The starting design was a nanobody modelled against the putative cation transport regulator ChaB, lying across a largely helical surface.

Target sequence: MPYKDNASLPDAVQHVLPEHAQAIYREAFNHAWEEYKHASDRRGDQGREETAHKVAWSAVKQTYKKGDDDKWHPK

Starting nanobody: QVQLVESGGGLVQPGGSLRLSCAASGFTFSSSWMNWYRQVPGQGLEWVTSIDIDGDKGYADSVKGRFTVSRDNPKSTVSLQMNSLKPEDTGVYYCMAETYSSGGQKHWGQGTQVTVSS

The two are predicted to dock like this:
Amino acid sequence: MPYKDNASLPDAVQHVLPEHAQAIYREAFNHAWEEYKHASDRRGDQGREETAHKVAWSAVKQTYKKGDDDKWHPK
Amino acid sequence: QVQLVESGGGLVQPGGSLRLSCAASGFTFSSSWMNWYRQVPGQGLEWVTSIDIDGDKGYADSVKGRFTVSRDNPKSTVSLQMNSLKPEDTGVYYCMAETYSSGGQKHWGQGTQVTVSS
Repeated sequence: MPYKDNASLPDAVQHVLPEHAQAIYREAFNHAWEEYKHASDRRGDQGREETAHKVAWSAVKQTYKKGDDDKWHPK
Repeated sequence: QVQLVESGGGLVQPGGSLRLSCAASGFTFSSSWMNWYRQVPGQGLEWVTSIDIDGDKGYADSVKGRFTVSRDNPKSTVSLQMNSLKPEDTGVYYCMAETYSSGGQKHWGQGTQVTVSS
């Protein structure tokens, strides 16, 4: 799996999201990465990564929102 | 091949402003978190800000309210507007992208020097 723990997530994700939201991002990314493997060729791997990041971000936004303090909080 | 080239650094007085730019190529810019880091003299590398694929932004507490990150996906450019600059903002500012499809590699620019001094 692409990201085995929160510490392996991109630095930006670790800096921006609280720990539980990082777990949501990681699990959604890993799942989407495997789900979209059929679209892959060399350029499809970049599209696969793009899709997985979009799915992961969408998953976080379902349960978290950015507050007026510019930090992410549970809805 | 991934390339990141920073520009816009310089010498500025405390309270002044600068706008940094980072031109990116060699990867799918629109699908990447883009980052600014800085190297402060005598200290380690410090995360400054990130901007996601949807334009949502994160800032270090030390720059929040003074710095604004933005991206222009058609031009593959990320920018950092720095206002109300302080001497402690002095350092080399690096643009960074991290892509999973290249094995989780971090791709860094050469950096641009920002000096805040009276």

Residues were numbered sequentially along each chain, not by an antibody scheme. Every structure and every effect on binding described here came from computation, not experiment.

In CDR1, Trp33 lay against target Ala12, Val13, Val16 and Trp57. In CDR2, Asp54 and Asp56 formed salt bridges with target Lys61. In CDR3, Tyr100 rested among target Pro2, Tyr3, Phe29, Trp33 and Glu49, while Lys106 joined framework Tyr37 in engaging target Asp11. This design was the initial running best.

## Mutant 1

The p.Asn35Ser + p.Asp56Glu + p.Gly58Arg + p.Tyr100Asn variant probably bound far less strongly. It could not be placed reliably, so only the old contacts offered clues. Asparagine at 100 was presumably too small and polar to replace a ring lying against target Phe29 and Trp33.

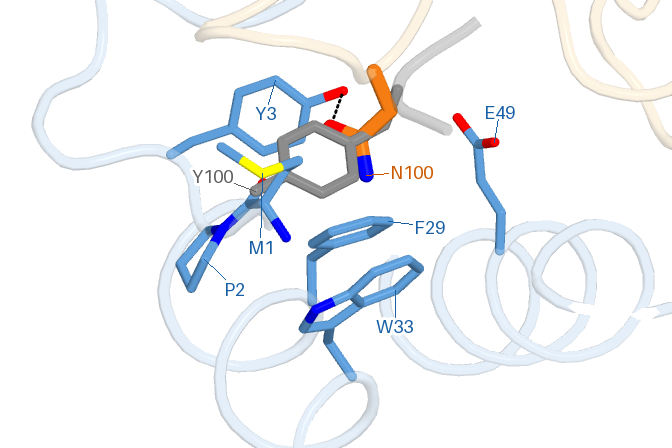
Close-up of p.Tyr100Asn near target Tyr3, Phe29, Trp33 and Glu49, with the old side chain gray, the new one orange and target residues blue. The close-ups each come from a single predicted structure, whose polar contacts are dashed; the text counts only contacts that most of the models share.

## Mutant 2

The predicted outcome of p.Asn35Tyr + p.Asp56Asn + p.Gly58Val + p.Thr99Lys was a less stable complex, with an uncertain pose. Neutralizing Asp56 removed the charge it had offered target Lys61. The other replaced residues had only grazed the target, and their bulkier successors may have lacked room.

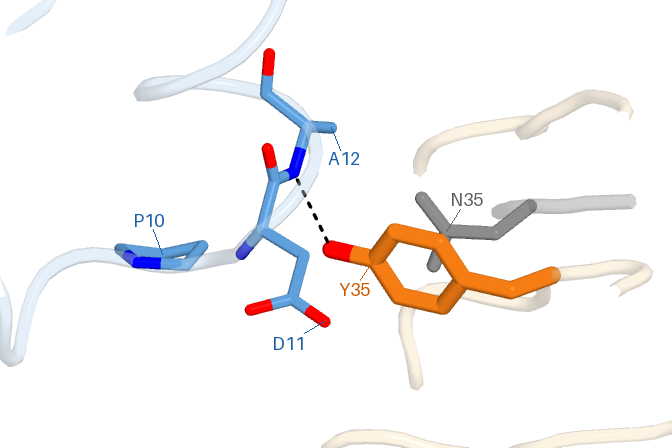
Close-up of p.Asn35Tyr with target Pro10, Asp11 and Ala12.

## Mutant 3

For p.Ser31Leu + p.Ile53Leu + p.Ser102Gly + p.Gly104Leu, predicted affinity rose relative to the running best. Leu31 kept serine's contact with target Glu50 and also reached Gln46. Leu53 leaned on target His53, where isoleucine had met Lys54. Leu104 covered target Pro10 from a previously idle position, whereas Gly102, like the serine before it, made no lasting contact.

Binder Trp33 gained target Pro10 and His53 but lost its hydrogen bond to Tyr25. Added nonpolar contact plausibly outweighed such losses, though no substitution was tested alone. All four were carried forward.

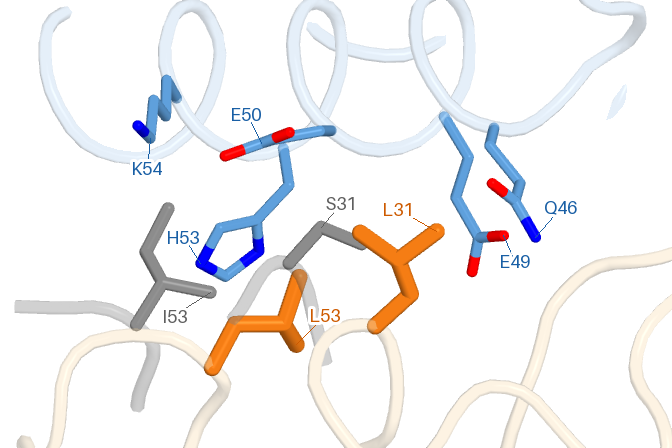
Close-up of p.Ser31Leu + p.Ile53Leu with target Gln46, Glu50, His53 and Lys54.

## Mutant 4

In the model, p.Leu31Tyr + p.Leu53Glu + p.Gly58Ser + p.Tyr100Phe seemed to bind much less strongly than the running best, and its orientation was unresolved. Glu53 brought a negative charge near target Glu49 and Glu50, possibly causing repulsion. Phe100 lacked only tyrosine's hydroxyl, and the old contacts did not explain any cost there.

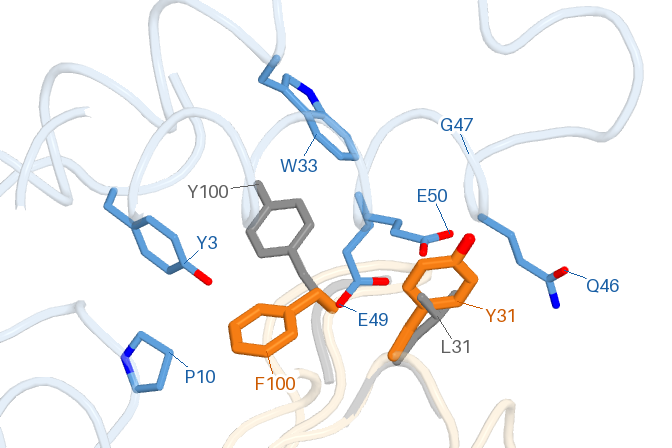
Close-up of p.Tyr100Phe + p.Leu31Tyr, laid onto the earlier pose, with target Tyr3, Trp33, Gln46 and Glu49.

## Mutant 5

The p.Asp56Tyr + p.Gly58Tyr + p.Tyr100Trp + p.Leu104Trp variant was expected to bind far less strongly. No dependable binding mode emerged. Asp56's salt bridge to target Lys61 was forfeited, and tryptophans may have crowded the sites beside target Tyr3 and Pro10.

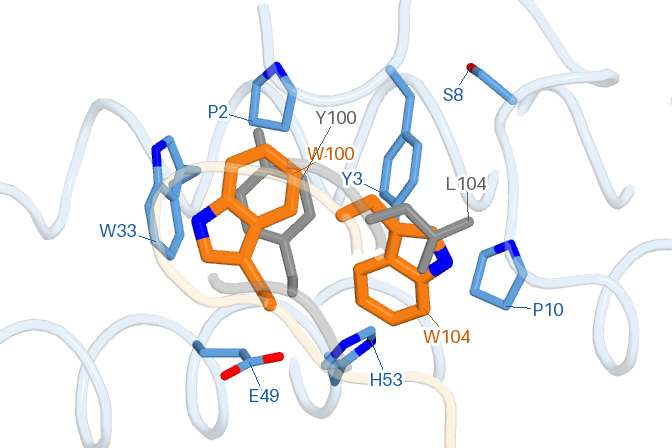
Close-up of p.Tyr100Trp + p.Leu104Trp with target Tyr3, Pro10, Trp33 and Glu49.

## Mutant 6

The p.Thr28Asn + p.Ser50Trp + p.Asp52Asn + p.Asp56Tyr combination greatly destabilized the computed complex, leaving its geometry in doubt. Little Ser50 had sat directly against target Ala12, where an indole ring might not fit. Binder hydrogen bonds from Thr28 to target Gln46 and from Asp52 to target Trp57 were also put at risk.

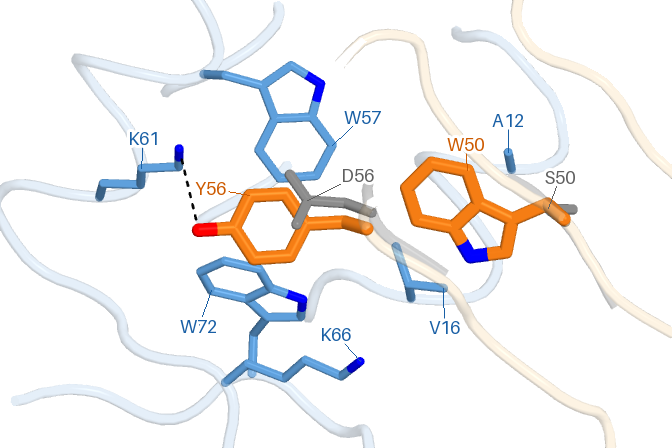
Close-up of p.Ser50Trp + p.Asp56Tyr with target Ala12, Trp57 and Lys61.

## Mutant 7

With p.Leu31Tyr + p.Asp54Gln + p.Asp56Lys + p.Lys106Asp, predicted affinity fell steeply, and no trustworthy pose remained. Charge reversal was a likely contributor: lysine replaced the partner of target Lys61, and aspartate the partner of target Asp11, turning attraction into potential repulsion.

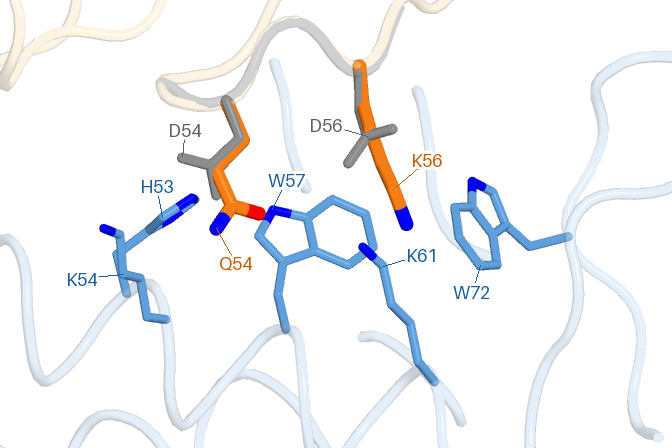
Close-up of p.Asp56Lys + p.Asp54Gln, laid onto the earlier pose, with target His53, Lys54 and Lys61.

## Mutant 8

The modelled p.Ser50Ile + p.Leu53Gln + p.Glu98Phe + p.Lys106His variant seemed to bind much more weakly than the running best and could not be positioned with confidence. Despite its like charge near target Asp11, Glu98 had hydrogen-bonded to the backbone there and at Ala12, which a phenyl ring cannot do. Histidine, usually neutral, was probably a poor stand-in for Lys106 in its salt bridge.

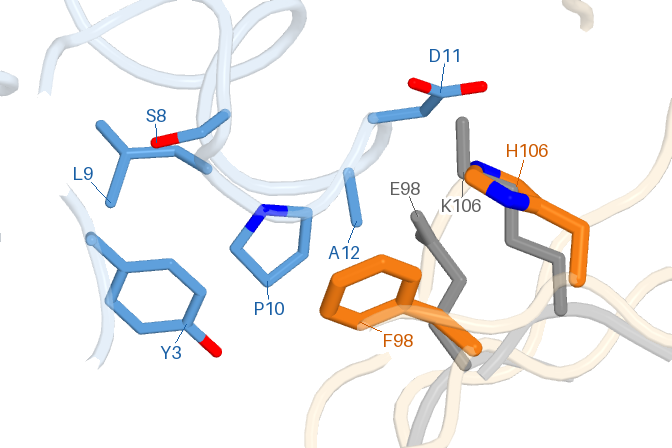
Close-up of p.Glu98Phe + p.Lys106His, laid onto the earlier pose, with target Pro10, Asp11 and Ala12.

## Mutant 9

The p.Asp52Tyr + p.Leu53Pro + p.Asp56Ser + p.Glu98Ser variant was predicted to bind far less strongly, with no settled pose. It gave up carboxylates that had engaged target Trp57, Lys61 and the Asp11–Ala12 backbone. Proline may also have distorted CDR2.

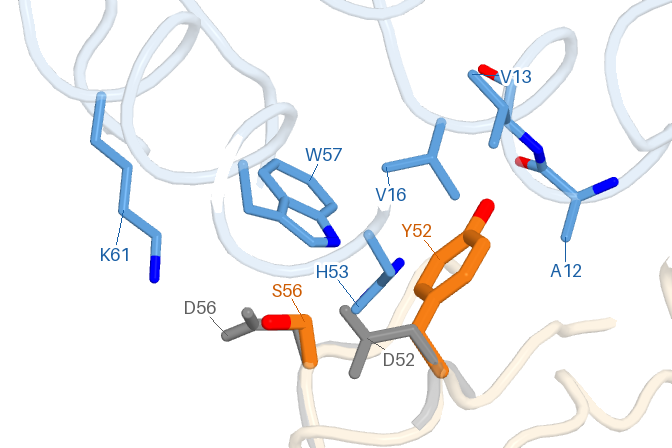
Close-up of p.Asp52Tyr + p.Asp56Ser, laid onto the earlier pose, with target His53, Trp57 and Lys61.

## Mutant 10

The computed outcome of p.Leu31Ile + p.Asn35Gly + p.Gly58Ala + p.Leu104Glu was a strongly destabilized complex of uncertain arrangement. Glu104 replaced the nonpolar cover on target Pro10 with a charge near Asp11, a plausible liability. The old contacts said little about the other changes.

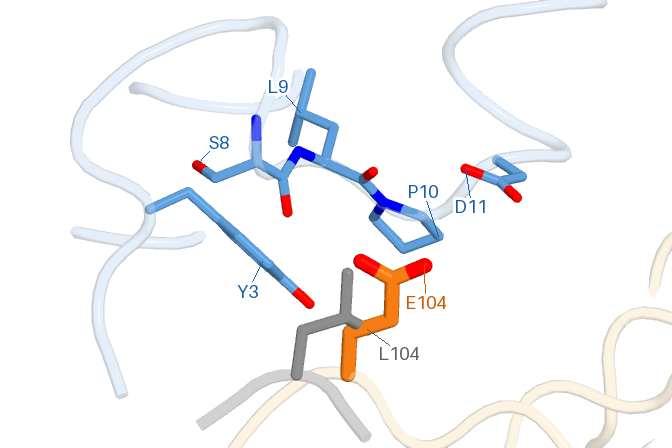
Close-up of p.Leu104Glu with target Tyr3, Pro10 and Asp11.

## Mutant 11

For p.Asp54Leu + p.Gly58Tyr + p.Tyr100Arg + p.Ser101Pro, predicted affinity rose greatly relative to the running best. Arg100 lay against target Phe29, Trp33 and Glu49, hydrogen-bonded to Tyr3 and added a salt bridge with Glu49. Its long chain and flat, charged tip appeared to suit a site both aromatic and acidic. Leu54 settled against target Glu50, His53 and Lys54, where aspartate had made only glancing contact. Tyr58 covered target Ala12, Val16 and Trp57, a hydrophobic patch that glycine had scarcely reached. Pro101, like the serine it replaced, had no steady partner.

Elsewhere, binder Ser30 took over from Thr28 in hydrogen bonding to target Gln46, and binder Trp33 lost target Trp57. Tyr58 had also appeared in mutant 5, so it could not guarantee a gain by itself. All four substitutions entered the running best.

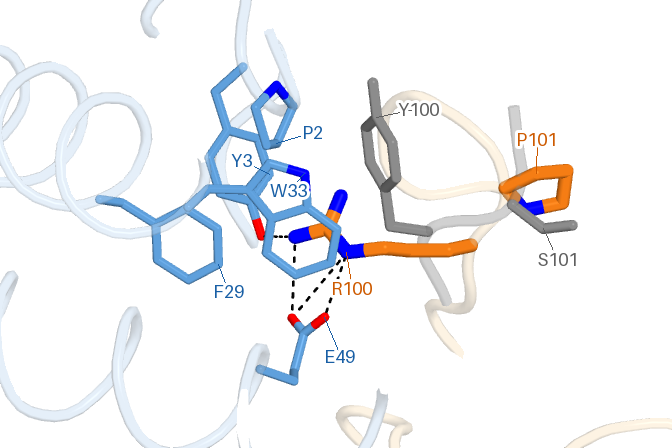
Close-up of p.Tyr100Arg + p.Ser101Pro, with the old binder laid onto the new pose, near target Tyr3, Phe29, Trp33 and Glu49.

## Mutant 12

In the model, p.Leu54Ile + p.Tyr58Asp + p.Met96Leu + p.Gly102Val seemed to bind far less strongly than the running best, and its placement was unreliable. Asp58 exchanged the ring covering target Ala12, Val16 and Trp57 for a short, charged group, probably a poor match. Isoleucine's earlier branch may also have fitted less well than Leu54 beside target His53.

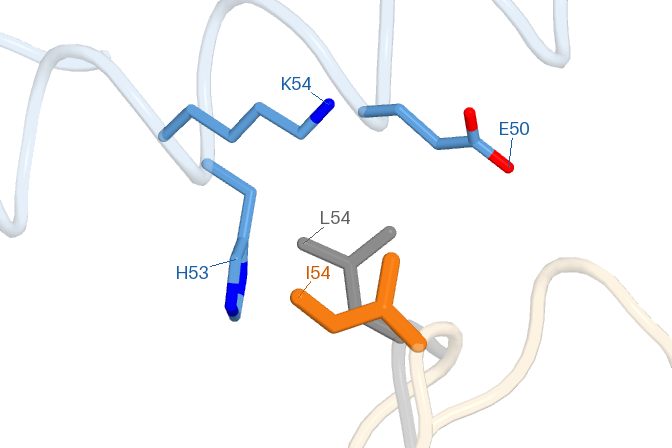
Close-up of p.Leu54Ile, laid onto the earlier pose, with target Glu50, His53 and Lys54.

## Mutant 13

The p.Leu31Val + p.Trp33Phe + p.Tyr59His + p.Gly103Asp variant probably bound much less strongly. The shorter Val31 no longer reached target Asp45. Phe33 kept tryptophan's partners, though with a smaller ring. His59 gained a hydrogen bond to target Asp70, while Asp103 found no partner. Binder Ser30 lost its backbone hydrogen bond to target Gln46, and binder Asp52 its bond to target His53. Together these changes suggested a looser fit.

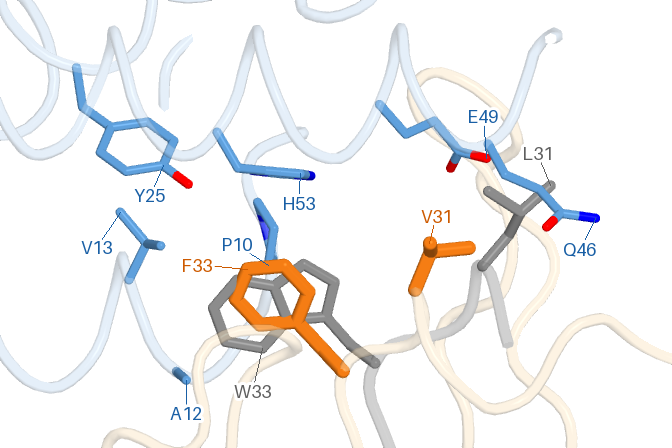
Close-up of p.Trp33Phe + p.Leu31Val with target Pro10, Ala12, Val13, Gln46 and His53.

## Mutant 14

The p.Leu31Phe + p.Leu53Lys + p.Arg100Lys + p.Gly102Ile combination sharply destabilized the predicted complex. Lys100 kept the positive charge but left arginine's aromatic site and salt bridge for target Gln46, suggesting that charge alone was insufficient. Phe31 retained only target Gln46, and Lys53 traded leucine's broad contact for a salt bridge with target Glu50. Ile102 added backbone hydrogen bonds to target Tyr3 and Glu49, evidently without compensating.

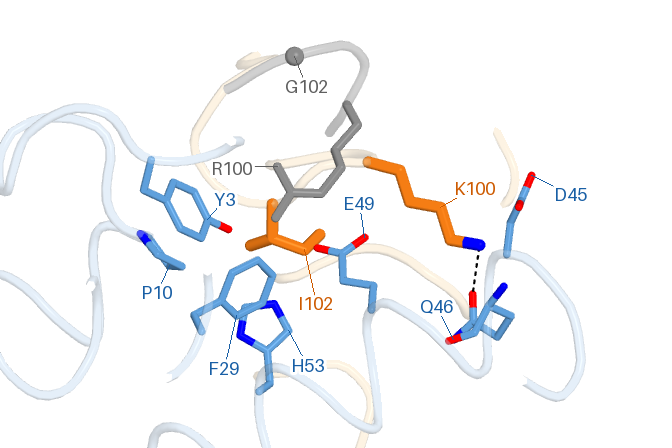
Close-up of p.Arg100Lys + p.Gly102Ile with target Tyr3, Pro10, Phe29, Gln46 and Glu49.

## Mutant 15

With p.Trp33Tyr + p.Asp52Ser + p.Tyr59Ser + p.Arg100His, computed affinity fell far below that of the running best. Tyr33 made hydrogen bonds to target Tyr25 and Trp57 but lost His53, which Ser52 also released. His100 still touched target Trp33 and Glu49, yet lacked the salt bridge and the reach to Tyr3 and Phe29. Ser59 remained marginal. The new hydrogen bonds apparently could not repay these losses.

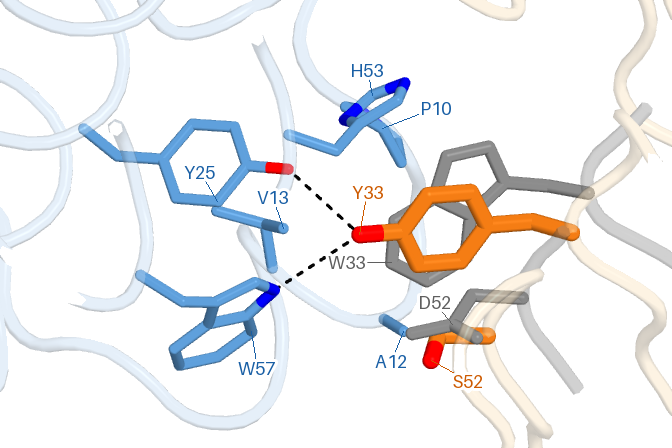
Close-up of p.Trp33Tyr + p.Asp52Ser with target Tyr25, His53 and Trp57.

## Mutant 16

The modelled p.Leu31Phe + p.Asn35Gly + p.Asp52Leu + p.Gly103Asn variant seemed to bind much more weakly than the running best, without a well-defined pose. Leu52 could not reproduce aspartate's hydrogen bond to target His53. Phe31 may have fitted poorly along target Asp45, Gln46 and Glu49, as its reduced contact in mutant 14 suggested.

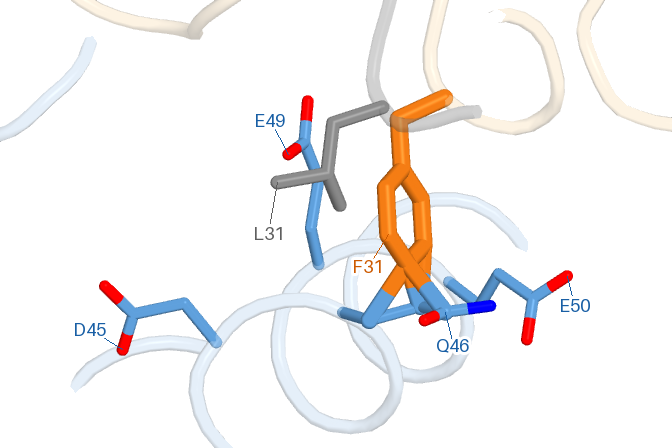
Close-up of p.Leu31Phe with target Asp45, Gln46 and Glu49.

## Mutant 17

The p.Leu31Lys + p.Tyr59Ile + p.Gly103Asp + p.Leu104Phe variant was predicted to bind about as strongly as the running best. Lys31 formed salt bridges with target Glu49 and Glu50, and binder Pro101 came against target Pro2, Tyr3 and Phe29. However, Phe104 lost leucine's hold on target Tyr3 and Pro10, and binder Ser30 and Arg100 lost hydrogen bonds. Ile59 and Asp103 made little or no contact. Gains and losses apparently cancelled, and the substitutions were not retained.

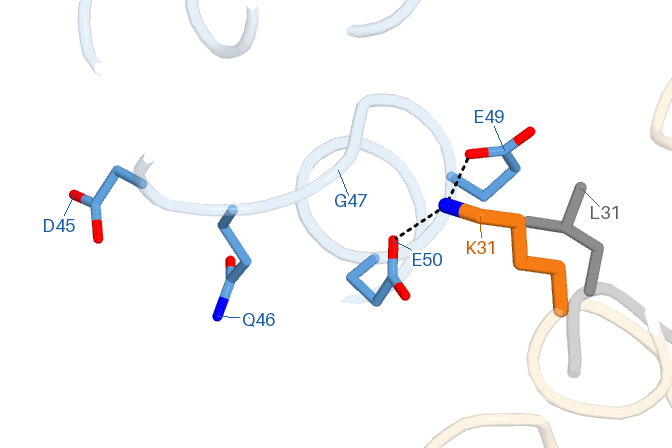
Close-up of p.Leu31Lys with target Gln46, Glu49 and Glu50.

## Mutant 18

The predicted outcome of p.Ser30Asn + p.Ser50Thr + p.Leu53Phe + p.Gly102Asn was a far less stable complex. Asn30 only brushed target Gln46, to which serine had hydrogen-bonded through both backbone and side chain. Phe53 kept leucine's partners, but binder Leu31 and Asp52 lost close contact with target Glu49 and His53, respectively. Thr50 met target Ala12, and Asn102 stayed unengaged. These modest changes only partly explained so large a drop.

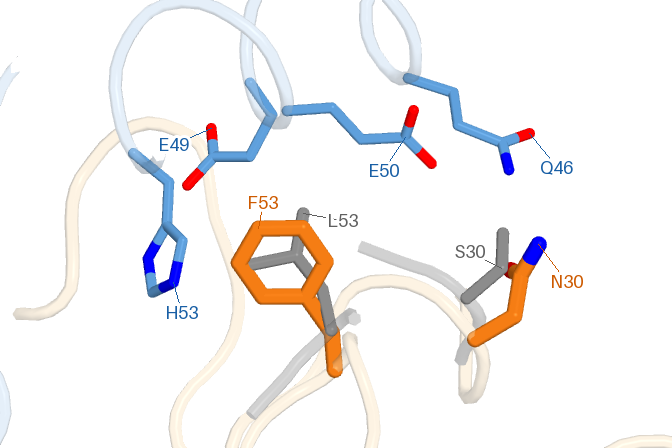
Close-up of p.Leu53Phe + p.Ser30Asn with target Gln46, Glu49, Glu50 and His53.

## What the predictions favored

The best design was mutant 11, which also carried the substitutions of mutant 3. It had a confidently modelled interface and was predicted to bind far more strongly than the start.

Final nanobody: QVQLVESGGGLVQPGGSLRLSCAASGFTFSLSWMNWYRQVPGQGLEWVTSIDLLGDKYYADSVKGRFTVSRDNPKSTVSLQMNSLKPEDTGVYYCMAETRPGGLQKHWGQGTQVTVSS

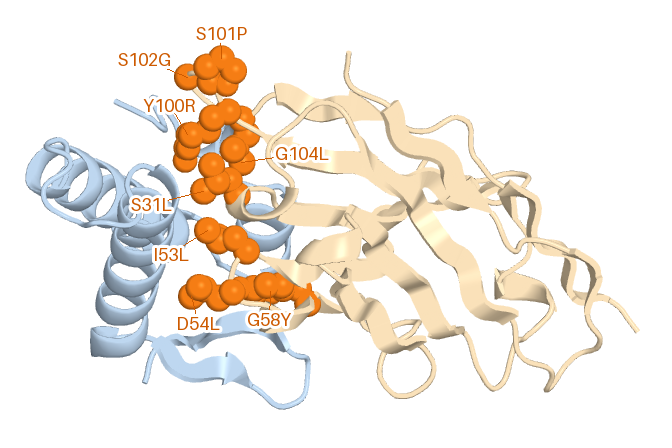
The whole final complex, with the target pale blue, the binder pale orange and side chains that differ from the start as orange spheres.

Because substitutions came in groups, each positional preference remained an inference. The predictions favored nonpolar cover for the target's Pro10–Val16 stretch, supplied by binder Trp33, Tyr58 and Leu104, with Tyr58 also reaching target Trp57. Along the target's Asp45–Lys54 helix they favored leucines at binder positions 31, 53 and 54, although lysine at 31 appeared tolerable. The target's mixed site of Tyr3, Phe29, Trp33 and Glu49 seemed best served by arginine at 100.

Polar anchors completed the interface: binder Ser30 for target Gln46, Asp52 for target His53, Lys64 for target Asp70, and Tyr37, Glu98 and Lys106 around target Asp11. The predictions disfavored variants that removed such anchors, reversed salt bridges, put acids on the hydrophobic patch, enlarged binder Ser50 or shrank binder Trp33. Replacing binder Asp56 also always accompanied weaker predicted binding, though it was not among the final design's main contacts. Overall, they favored close nonpolar fit with the anchors preserved over extra polar bonds gained at its expense.